# Substitutions in a minibinder against papillomavirus protein E6

The target is papillomavirus protein E6: MARPRPMLGKLCMWCHEPLTNLDALNFLECNLSMVWRNGTPYGACKACVEFQCFLEVYLHSEGDYRPREVAQEVGRSLCDVRVRCWSCSKPLTKNEKQEIELLGKPLTKVRHKEWRALCYNCGLPRHDREWLPVIEGDCSI

The starting binder is: MRLSDRKIRRLAAGTAYYARKYAREGGHAHGKRVLRNTLRVLRAMMGREELGEAVERLVESVTDEELDNPNNRALDRAIAALLRRIFAER

Predicted complex (target, then binder):
Amino acid sequence: MARPRPMLGKLCMWCHEPLTNLDALNFLECNLSMVWRNGTPYGACKACVEFQCFLEVYLHSEGDYRPREVAQEVGRSLCDVRVRCWSCSKPLTKNEKQEIELLGKPLTKVRHKEWRALCYNCGLPRHDREWLPVIEGDCSI
Amino acid sequence: MRLSDRKIRRLAAGTAYYARKYAREGGHAHGKRVLRNTLRVLRAMMGREELGEAVERLVESVTDEELDNPNNRALDRAIAALLRRIFAER
Repeated sequence: MARPRPMLGKLCMWCHEPLTNLDALNFLECNLSMVWRNGTPYGACKACVEFQCFLEVYLHSEGDYRPREVAQEVGRSLCDVRVRCWSCSKPLTKNEKQEIELLGKPLTKVRHKEWRALCYNCGLPRHDREWLPVIEGDCSI
Repeated sequence: MRLSDRKIRRLAAGTAYYARKYAREGGHAHGKRVLRNTLRVLRAMMGREELGEAVERLVESVTDEELDNPNNRALDRAIAALLRRIFAER
């Protein structure tokens, strides 16, 4: 029996378009919470989730930290710290966080003491993401 | 919030990138919808309700070639010009 998709057809809190099947699945996979406004429940579509991830890092980054520094600041092992992908917002798995620790990859701190890094799926080579140099470096357009 | 011109240009480039990504994945109408929704969010975040028509005019002016060709920077420049207005001091 197929499981119901409670977010299907609900409106995106940002663009106000109805969520498609892909949007509803993405919302669930990102472990996102619906928002209630005047008794109306809202989710977020995949495109708006990706854009909000971009905005959070671009506008609200508080710097990059080594895994040991993150663990020291929070007072817990990195594997016990919630980390979201800054590209897709999905929570990183324990294995993904262990790889970050092993390789010493940086995490980005954003507002409200939240942490961002790239998940396996979004860790593609940077040459596939030309706009990243605009975000992280000097690039005139 | 206030952004430097360099940050405005970089935000415009990122905005154009997502519009092009979704145009490739779902067609030009989809890419334009993503662009429209993105600009509406930025306008609303900055409380610039008077710029609603400017957002719609920009989106309606976007050509398929501008969405398909990342080397054609006319889209990026148009977005940057609108973002300067959105982030300008009132």

All structures and outcomes here are computed from predictions of the binding interface, not measured.

## Trial 1: T38M + N71D

On the binder, T38 in helix 2 rests against the target's F51, while the loop residue N71 has no stable contact. What does T38M + N71D do?

The pair ranks far better and becomes the current lead. M38 still meets F51, and D71 remains uninvolved. A flexible, nonpolar methionine probably covers the aromatic ring better than a short threonine, although neither substitution is tested alone.

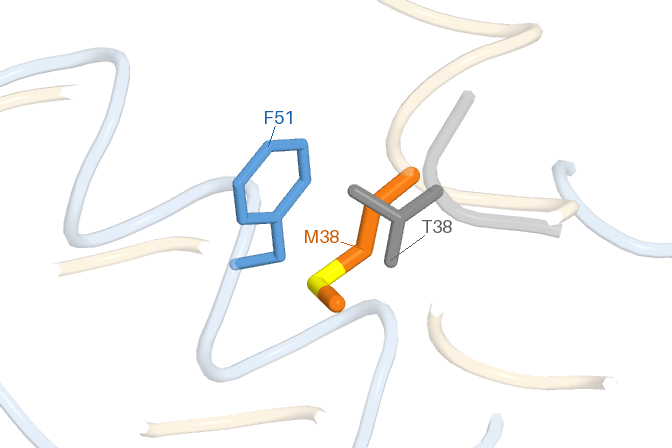
T38M beside target F51, with the old side chain gray, the new one orange and the target blue. Each close-up shows one of several predicted models, with close polar atoms joined by dashes; the text counts only contacts that most of the models share.

## Trial 2: A13E + M38G

Binder A13, in helix 1, touches target W131, and M38 lies on target F51. How does A13E + M38G fare?

It comes out far behind in the prediction. E13 leaves W131, G38 only grazes F51, and the binder shifts, separating its V34 from target A47 and its L42 from F51. Glycine likely leaves a gap and loosens the helix, though the new charge may also contribute.

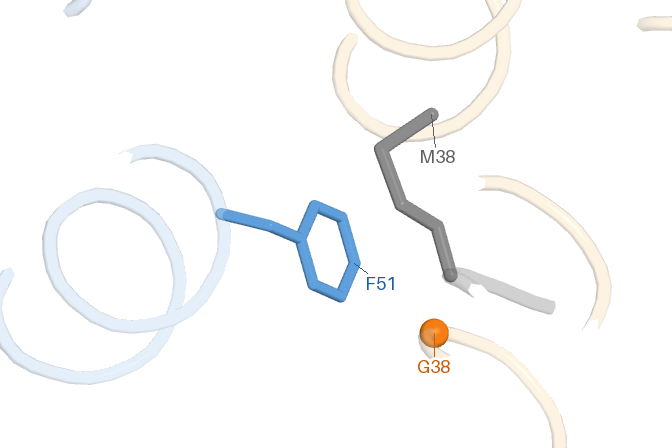
M38G with target F51.

## Trial 3: K21Q

In helix 1, binder K21 forms a salt bridge with target E50 but also sits near the target's positive K46. What follows from the neutral K21Q?

The variant is far inferior by the score, and the prediction cannot place it reliably. The attraction to E50 apparently matters more than any repulsion from K46.

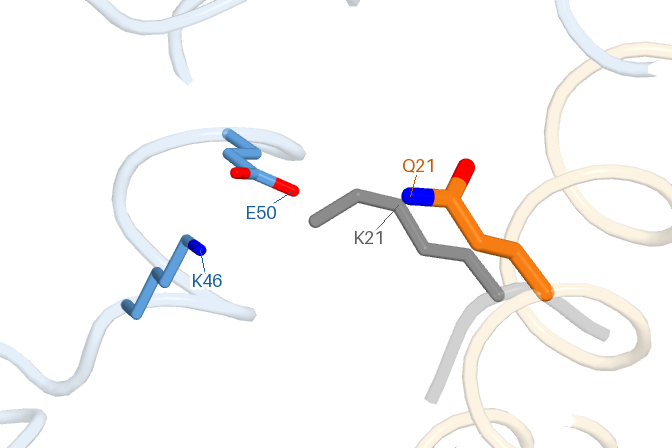
K21Q with target K46 and E50.

## Trial 4: R10F + M38Y

Binder R10, in helix 1, leans on target Y58 and P133, while M38 covers target F51. Where does the aromatic pair R10F + M38Y rank?

It ranks worse than the current lead. F10 keeps Y58 but loses P133, and Y38 contacts target F51 and A47, hydrogen bonding to the latter's backbone. Either substitution could be responsible; an added hydrogen bond does not guarantee a gain.

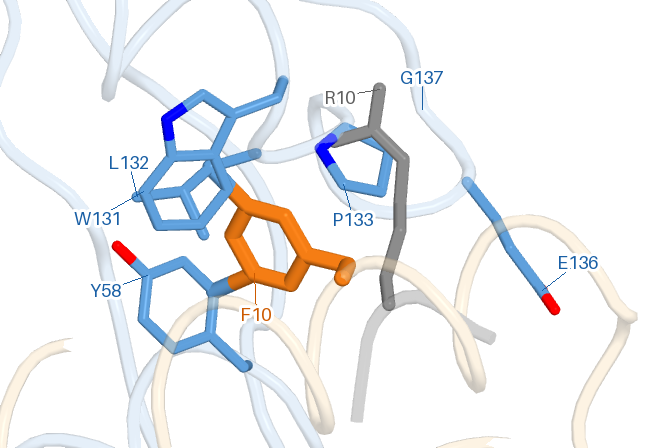
R10F among target residues including Y58, W131 and P133.

## Trial 5: Y17F + P70I

Binder Y17, in helix 1, lies against target W131 and hydrogen bonds to target R129; the binder's loop residue P70 has no regular partner. What comes of Y17F + P70I?

The score hardly moves, and the current lead stays. Neither new residue holds a target contact, and binder A13 loses W131. The hydrogen bond to R129 thus seems dispensable.

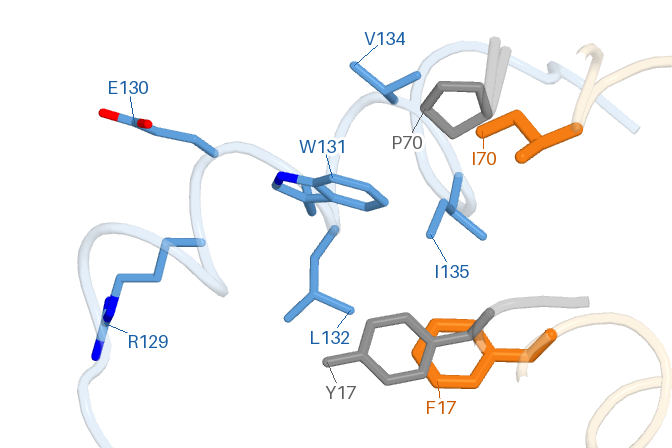
Y17F + P70I, with target residues including R129 and W131.

## Trial 6: V41I

Binder V41, in helix 2, only brushes target F51, Q52 and L55. What is the effect of adding a carbon through V41I?

This is predicted to weaken binding greatly, and no dependable arrangement of the complex emerges. A larger side chain that still branches next to the backbone may fit poorly, but no reliable contacts confirm this.

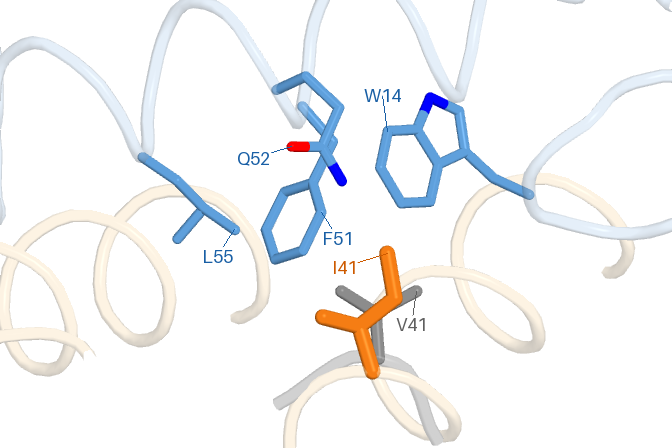
V41I overlaid on the earlier design's pose, with target W14, F51, Q52 and L55.

## Trial 7: Y18F

Binder Y18, in helix 1, sits against target E50 and F54. What happens when Y18F removes its hydroxyl?

The two designs rank about level, so Y18 is retained. F18 keeps both partners and adds target F51 and W131; binder V41 gains F51, while A13 loses W131. The ring appears to do the work here, with little need for the hydroxyl.

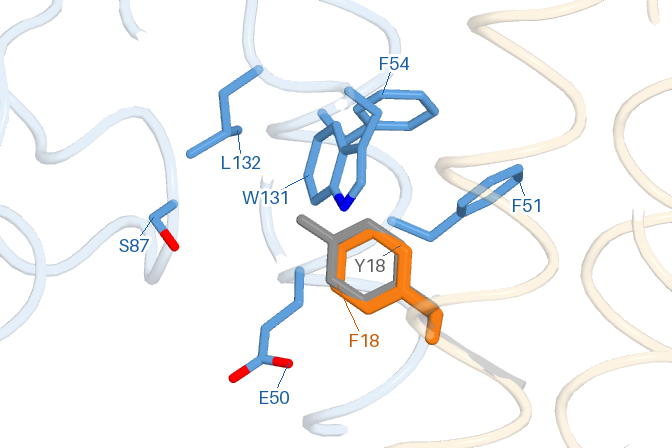
Y18F with target residues including E50, F51, F54 and W131.

## Trial 8: L11W + V34M

Binder L11, in helix 1, nestles against target F54 and Y58, and V34, in helix 2, meets target A47. How does the bulkier L11W + V34M compare?

It ranks far worse, with no trustworthy placement on the target. Extra bulk could crowd either site, and this trial cannot tell which.

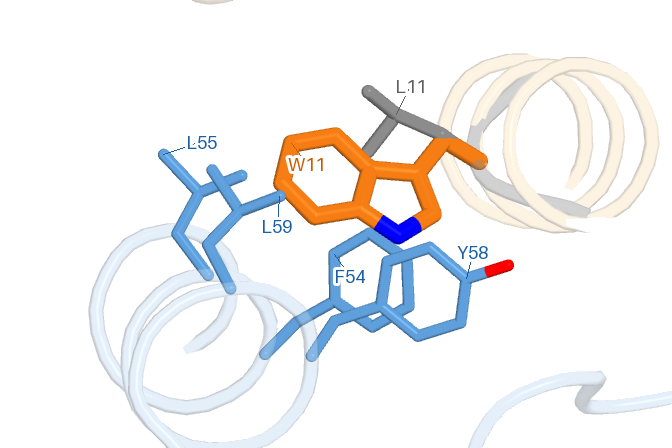
L11W overlaid on the earlier design's pose, with target F54, L55, Y58 and L59.

## Trial 9: M38W

Binder M38 lies on target F51. What does M38W do on its own?

The tryptophan version is inferior by the score. W38 reaches target F54 as well as F51, and binder V41 gains F51, but binder Y18 loses F54. The large, rigid ring may be competing with a neighbour for the same surface.

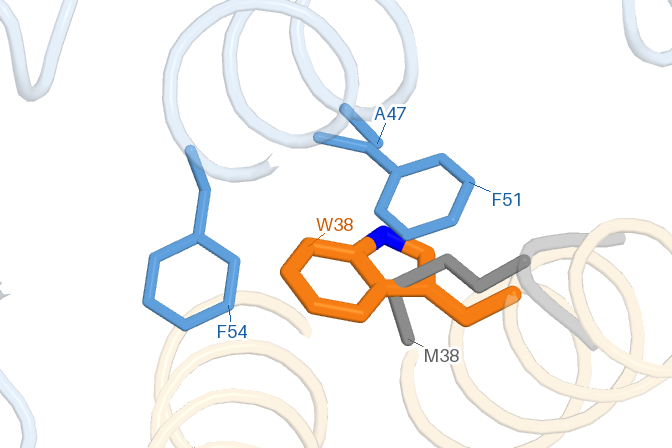
M38W with target A47, F51 and F54.

## Trial 10: R10F + L11I

Binder R10 contacts target Y58 and P133, and L11 contacts target F54 and Y58. What is predicted for R10F + L11I?

Binding is predicted to weaken sharply. F10 touches target Y58 and V134, while I11 trades both aromatic partners for target L59. Binder M1 loses L59, K7 loses its backbone hydrogen bond with Y58, and A13 loses W131. Isoleucine's different branching may unseat this end of helix 1, though R10F could share the blame.

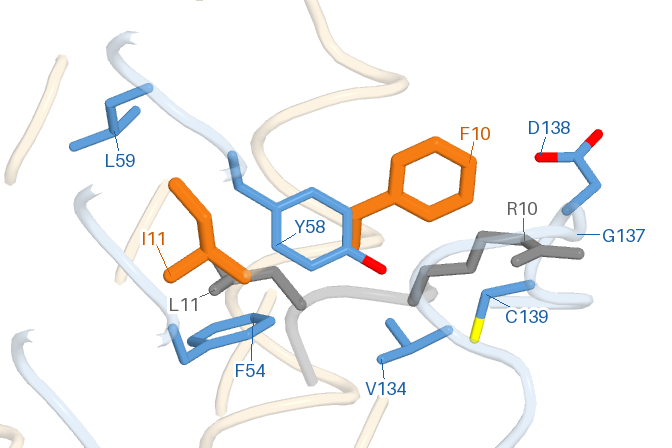
R10F + L11I with target residues including F54, Y58, L59 and V134.

## Trial 11: Y17D

Binder Y17 rests on target W131 and hydrogen bonds to target R129. How does the small, acidic replacement Y17D perform?

The prediction puts it far behind. D17 still touches W131; binder K21 gains W131, R33 gains target E17, and A13 loses W131. These contacts do not explain so large a drop. Since phenylalanine is tolerated, the cause may be the missing ring, the negative charge or aspartate's poor fit in helices.

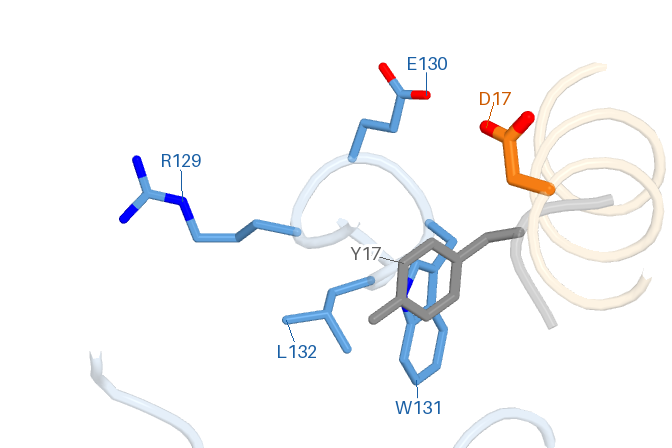
Y17D with target R129, E130, W131 and L132.

## Trial 12: R6I + R33V

Binder R6, in helix 1, skims target Y58, and R33, in helix 2, lightly touches target E17. What results from R6I + R33V?

The result ranks worse. I6 remains marginal at Y58, V33 has no lasting contact, and binder A13 loses target W131. Removing a positive charge near the acidic E17 is a plausible cost, though it is not isolated.

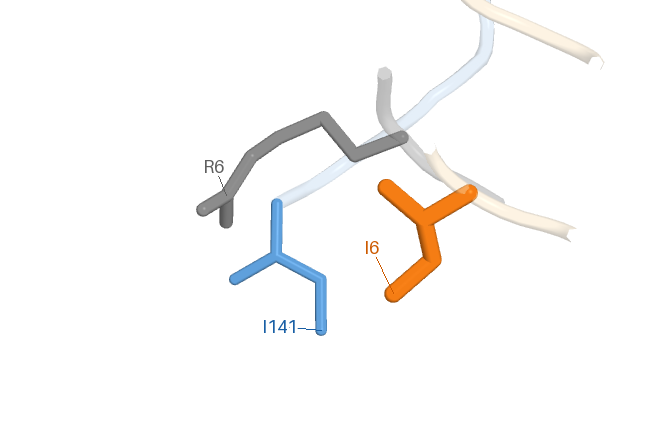
R6I with target I141.

## Trial 13: G14A

Binder G14, in helix 1, scarcely reaches target F54. What difference does the methyl group of G14A make?

It is predicted to strengthen binding, and G14A joins the current lead. A14 now sits against F54, and binder K21 is no longer close to target K46. The methyl probably fills a small hydrophobic gap, and alanine may also steady the helix.

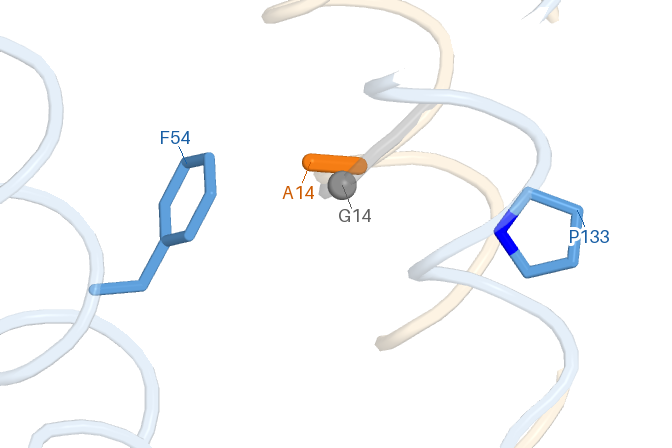
G14A with target F54 and P133.

## Trial 14: L42K + D76N

Binder L42, in helix 2, presses on target F51 and L55, whereas D76, in helix 5, makes no consistent contact. Where does L42K + D76N land?

It proves far inferior by the score, and its position on the target is uncertain. Putting a charge against a hydrophobic patch is the likelier cause, although an effect of D76N cannot be excluded.

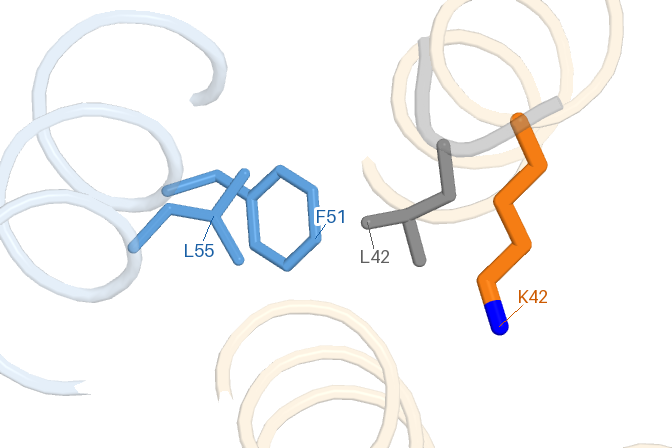
L42K overlaid on the earlier design's pose, with target F51 and L55.

## Trial 15: M38Q + V41Q

Binder M38 covers target F51, while V41 has only glancing contact with target W14, Q52 and L55. How does the polar pair M38Q + V41Q do?

It comes out ahead in the prediction and becomes the current lead. Q38 keeps F51, and Q41 lies against W14 and hydrogen bonds to Q52. Binder A14 also gains target W131, and N37 hydrogen bonds to target E17. Glutamine seems to preserve methionine's slim shape at 38 and, unlike isoleucine, to reach a polar partner at 41, but the credit belongs to the pair.

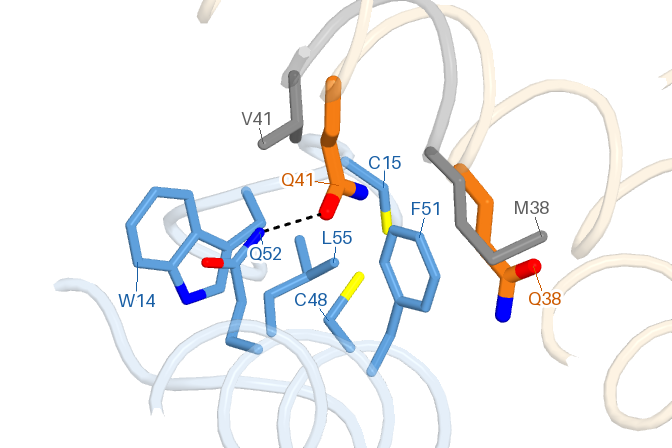
M38Q + V41Q with target residues including W14, F51 and Q52.

## Trial 16: R6Q

Binder R6 just grazes target Y58. What does R6Q change?

The ranking is essentially unchanged, and R6 stays. Q6 is equally peripheral, while binder R33 stops lying against target E17. The charge at 6 seems unimportant, which hints that R33V is the costlier half of trial 12.

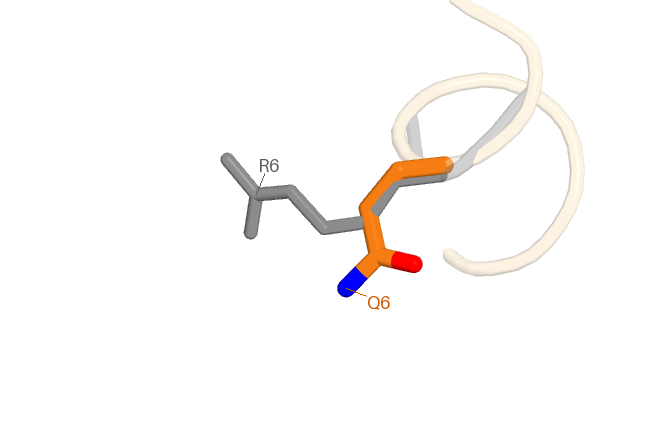
R6Q, with no target residue near enough to be drawn.

## Trial 17: Q38W + D71Q

Binder Q38 rests on target F51, and the loop residue D71 has no stable partner. How does Q38W + D71Q compare with the current lead?

It falls behind in the prediction. W38 keeps F51, and Q71 stays uninvolved. Binder L11 gains target F54 and Y22 hydrogen bonds to the backbone of target A47, but K21 nears the like charge of target K46. Binder K7 also loses a hydrogen bond to the backbone of target Y58, Y18 loses F51, and R33 no longer lies against target E17. As in trial 9, tryptophan's bulk probably disturbs the surrounding fit.

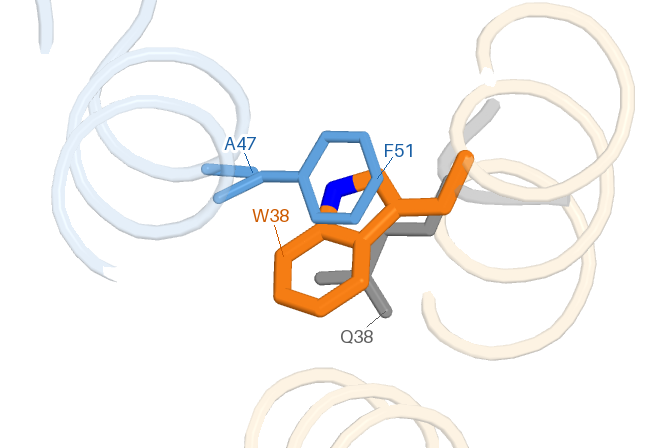
Q38W with target A47 and F51.

## Trial 18: R10W + Y22R

In helix 1, binder R10 touches target Y58 and V134, while Y22 lies on target A47 and E50 and hydrogen bonds to E50. What does R10W + Y22R bring?

The variant ranks far worse and cannot be positioned with confidence. Arginine might pair with E50 in principle, but it may not replace the ring's fit, and tryptophan may be too large at 10.

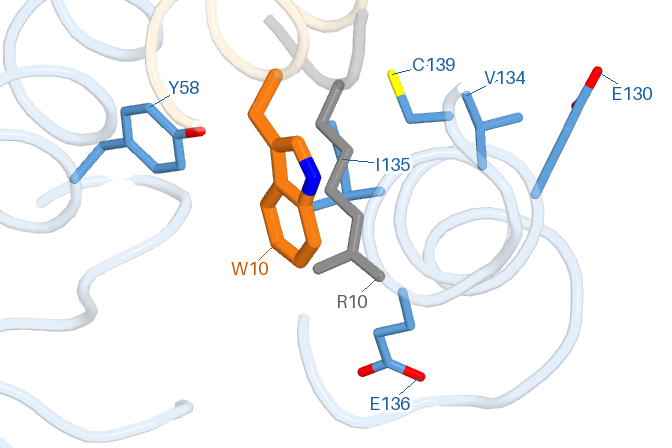
R10W with target residues including Y58 and V134.

## The best design and what E6 wants

The best design comes from trial 15, carries G14A + T38Q + V41Q + N71D, and ranks far better than the start, with a confidently predicted interface.

Its sequence is: MRLSDRKIRRLAAATAYYARKYAREGGHAHGKRVLRNQLRQLRAMMGREELGEAVERLVESVTDEELDNPDNRALDRAIAALLRRIFAER

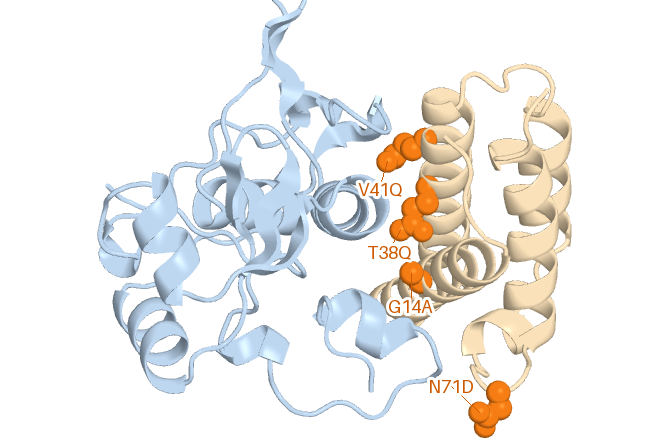
The whole final complex, with the target pale blue, the binder pale orange and side chains that differ from the start as orange spheres.

The predictions favor two helices fitted closely to the target's hydrophobic F51, F54, L55, Y58, L59 and W131. On binder helix 1, that means leucine at 11, alanine over glycine at 14, and aromatic rings at 17 and 18, whose hydroxyls seem optional. On helix 2, it means valine at 34, a medium-length flexible methionine or glutamine at 38, and a nonpolar leucine at 42.

Around this core, the predictions favor matched polar partners: binder K21 and Y22 for target E50, binder Q41 for target Q52, and binder R33 and N37 for target E17. Binder K7 and R10 stay against target Y58.

Single substitutions argue against neutralizing K21, aspartate at 17, tryptophan at 38 and isoleucine at 41. Paired ones argue, less certainly, against aromatics at 10, reshaping L11 or V34, replacing Y22 or R33, glycine or tyrosine at 38, and a positive charge at 42. Overall, the predictions favor filling small gaps and reaching nearby polar groups over adding bulk.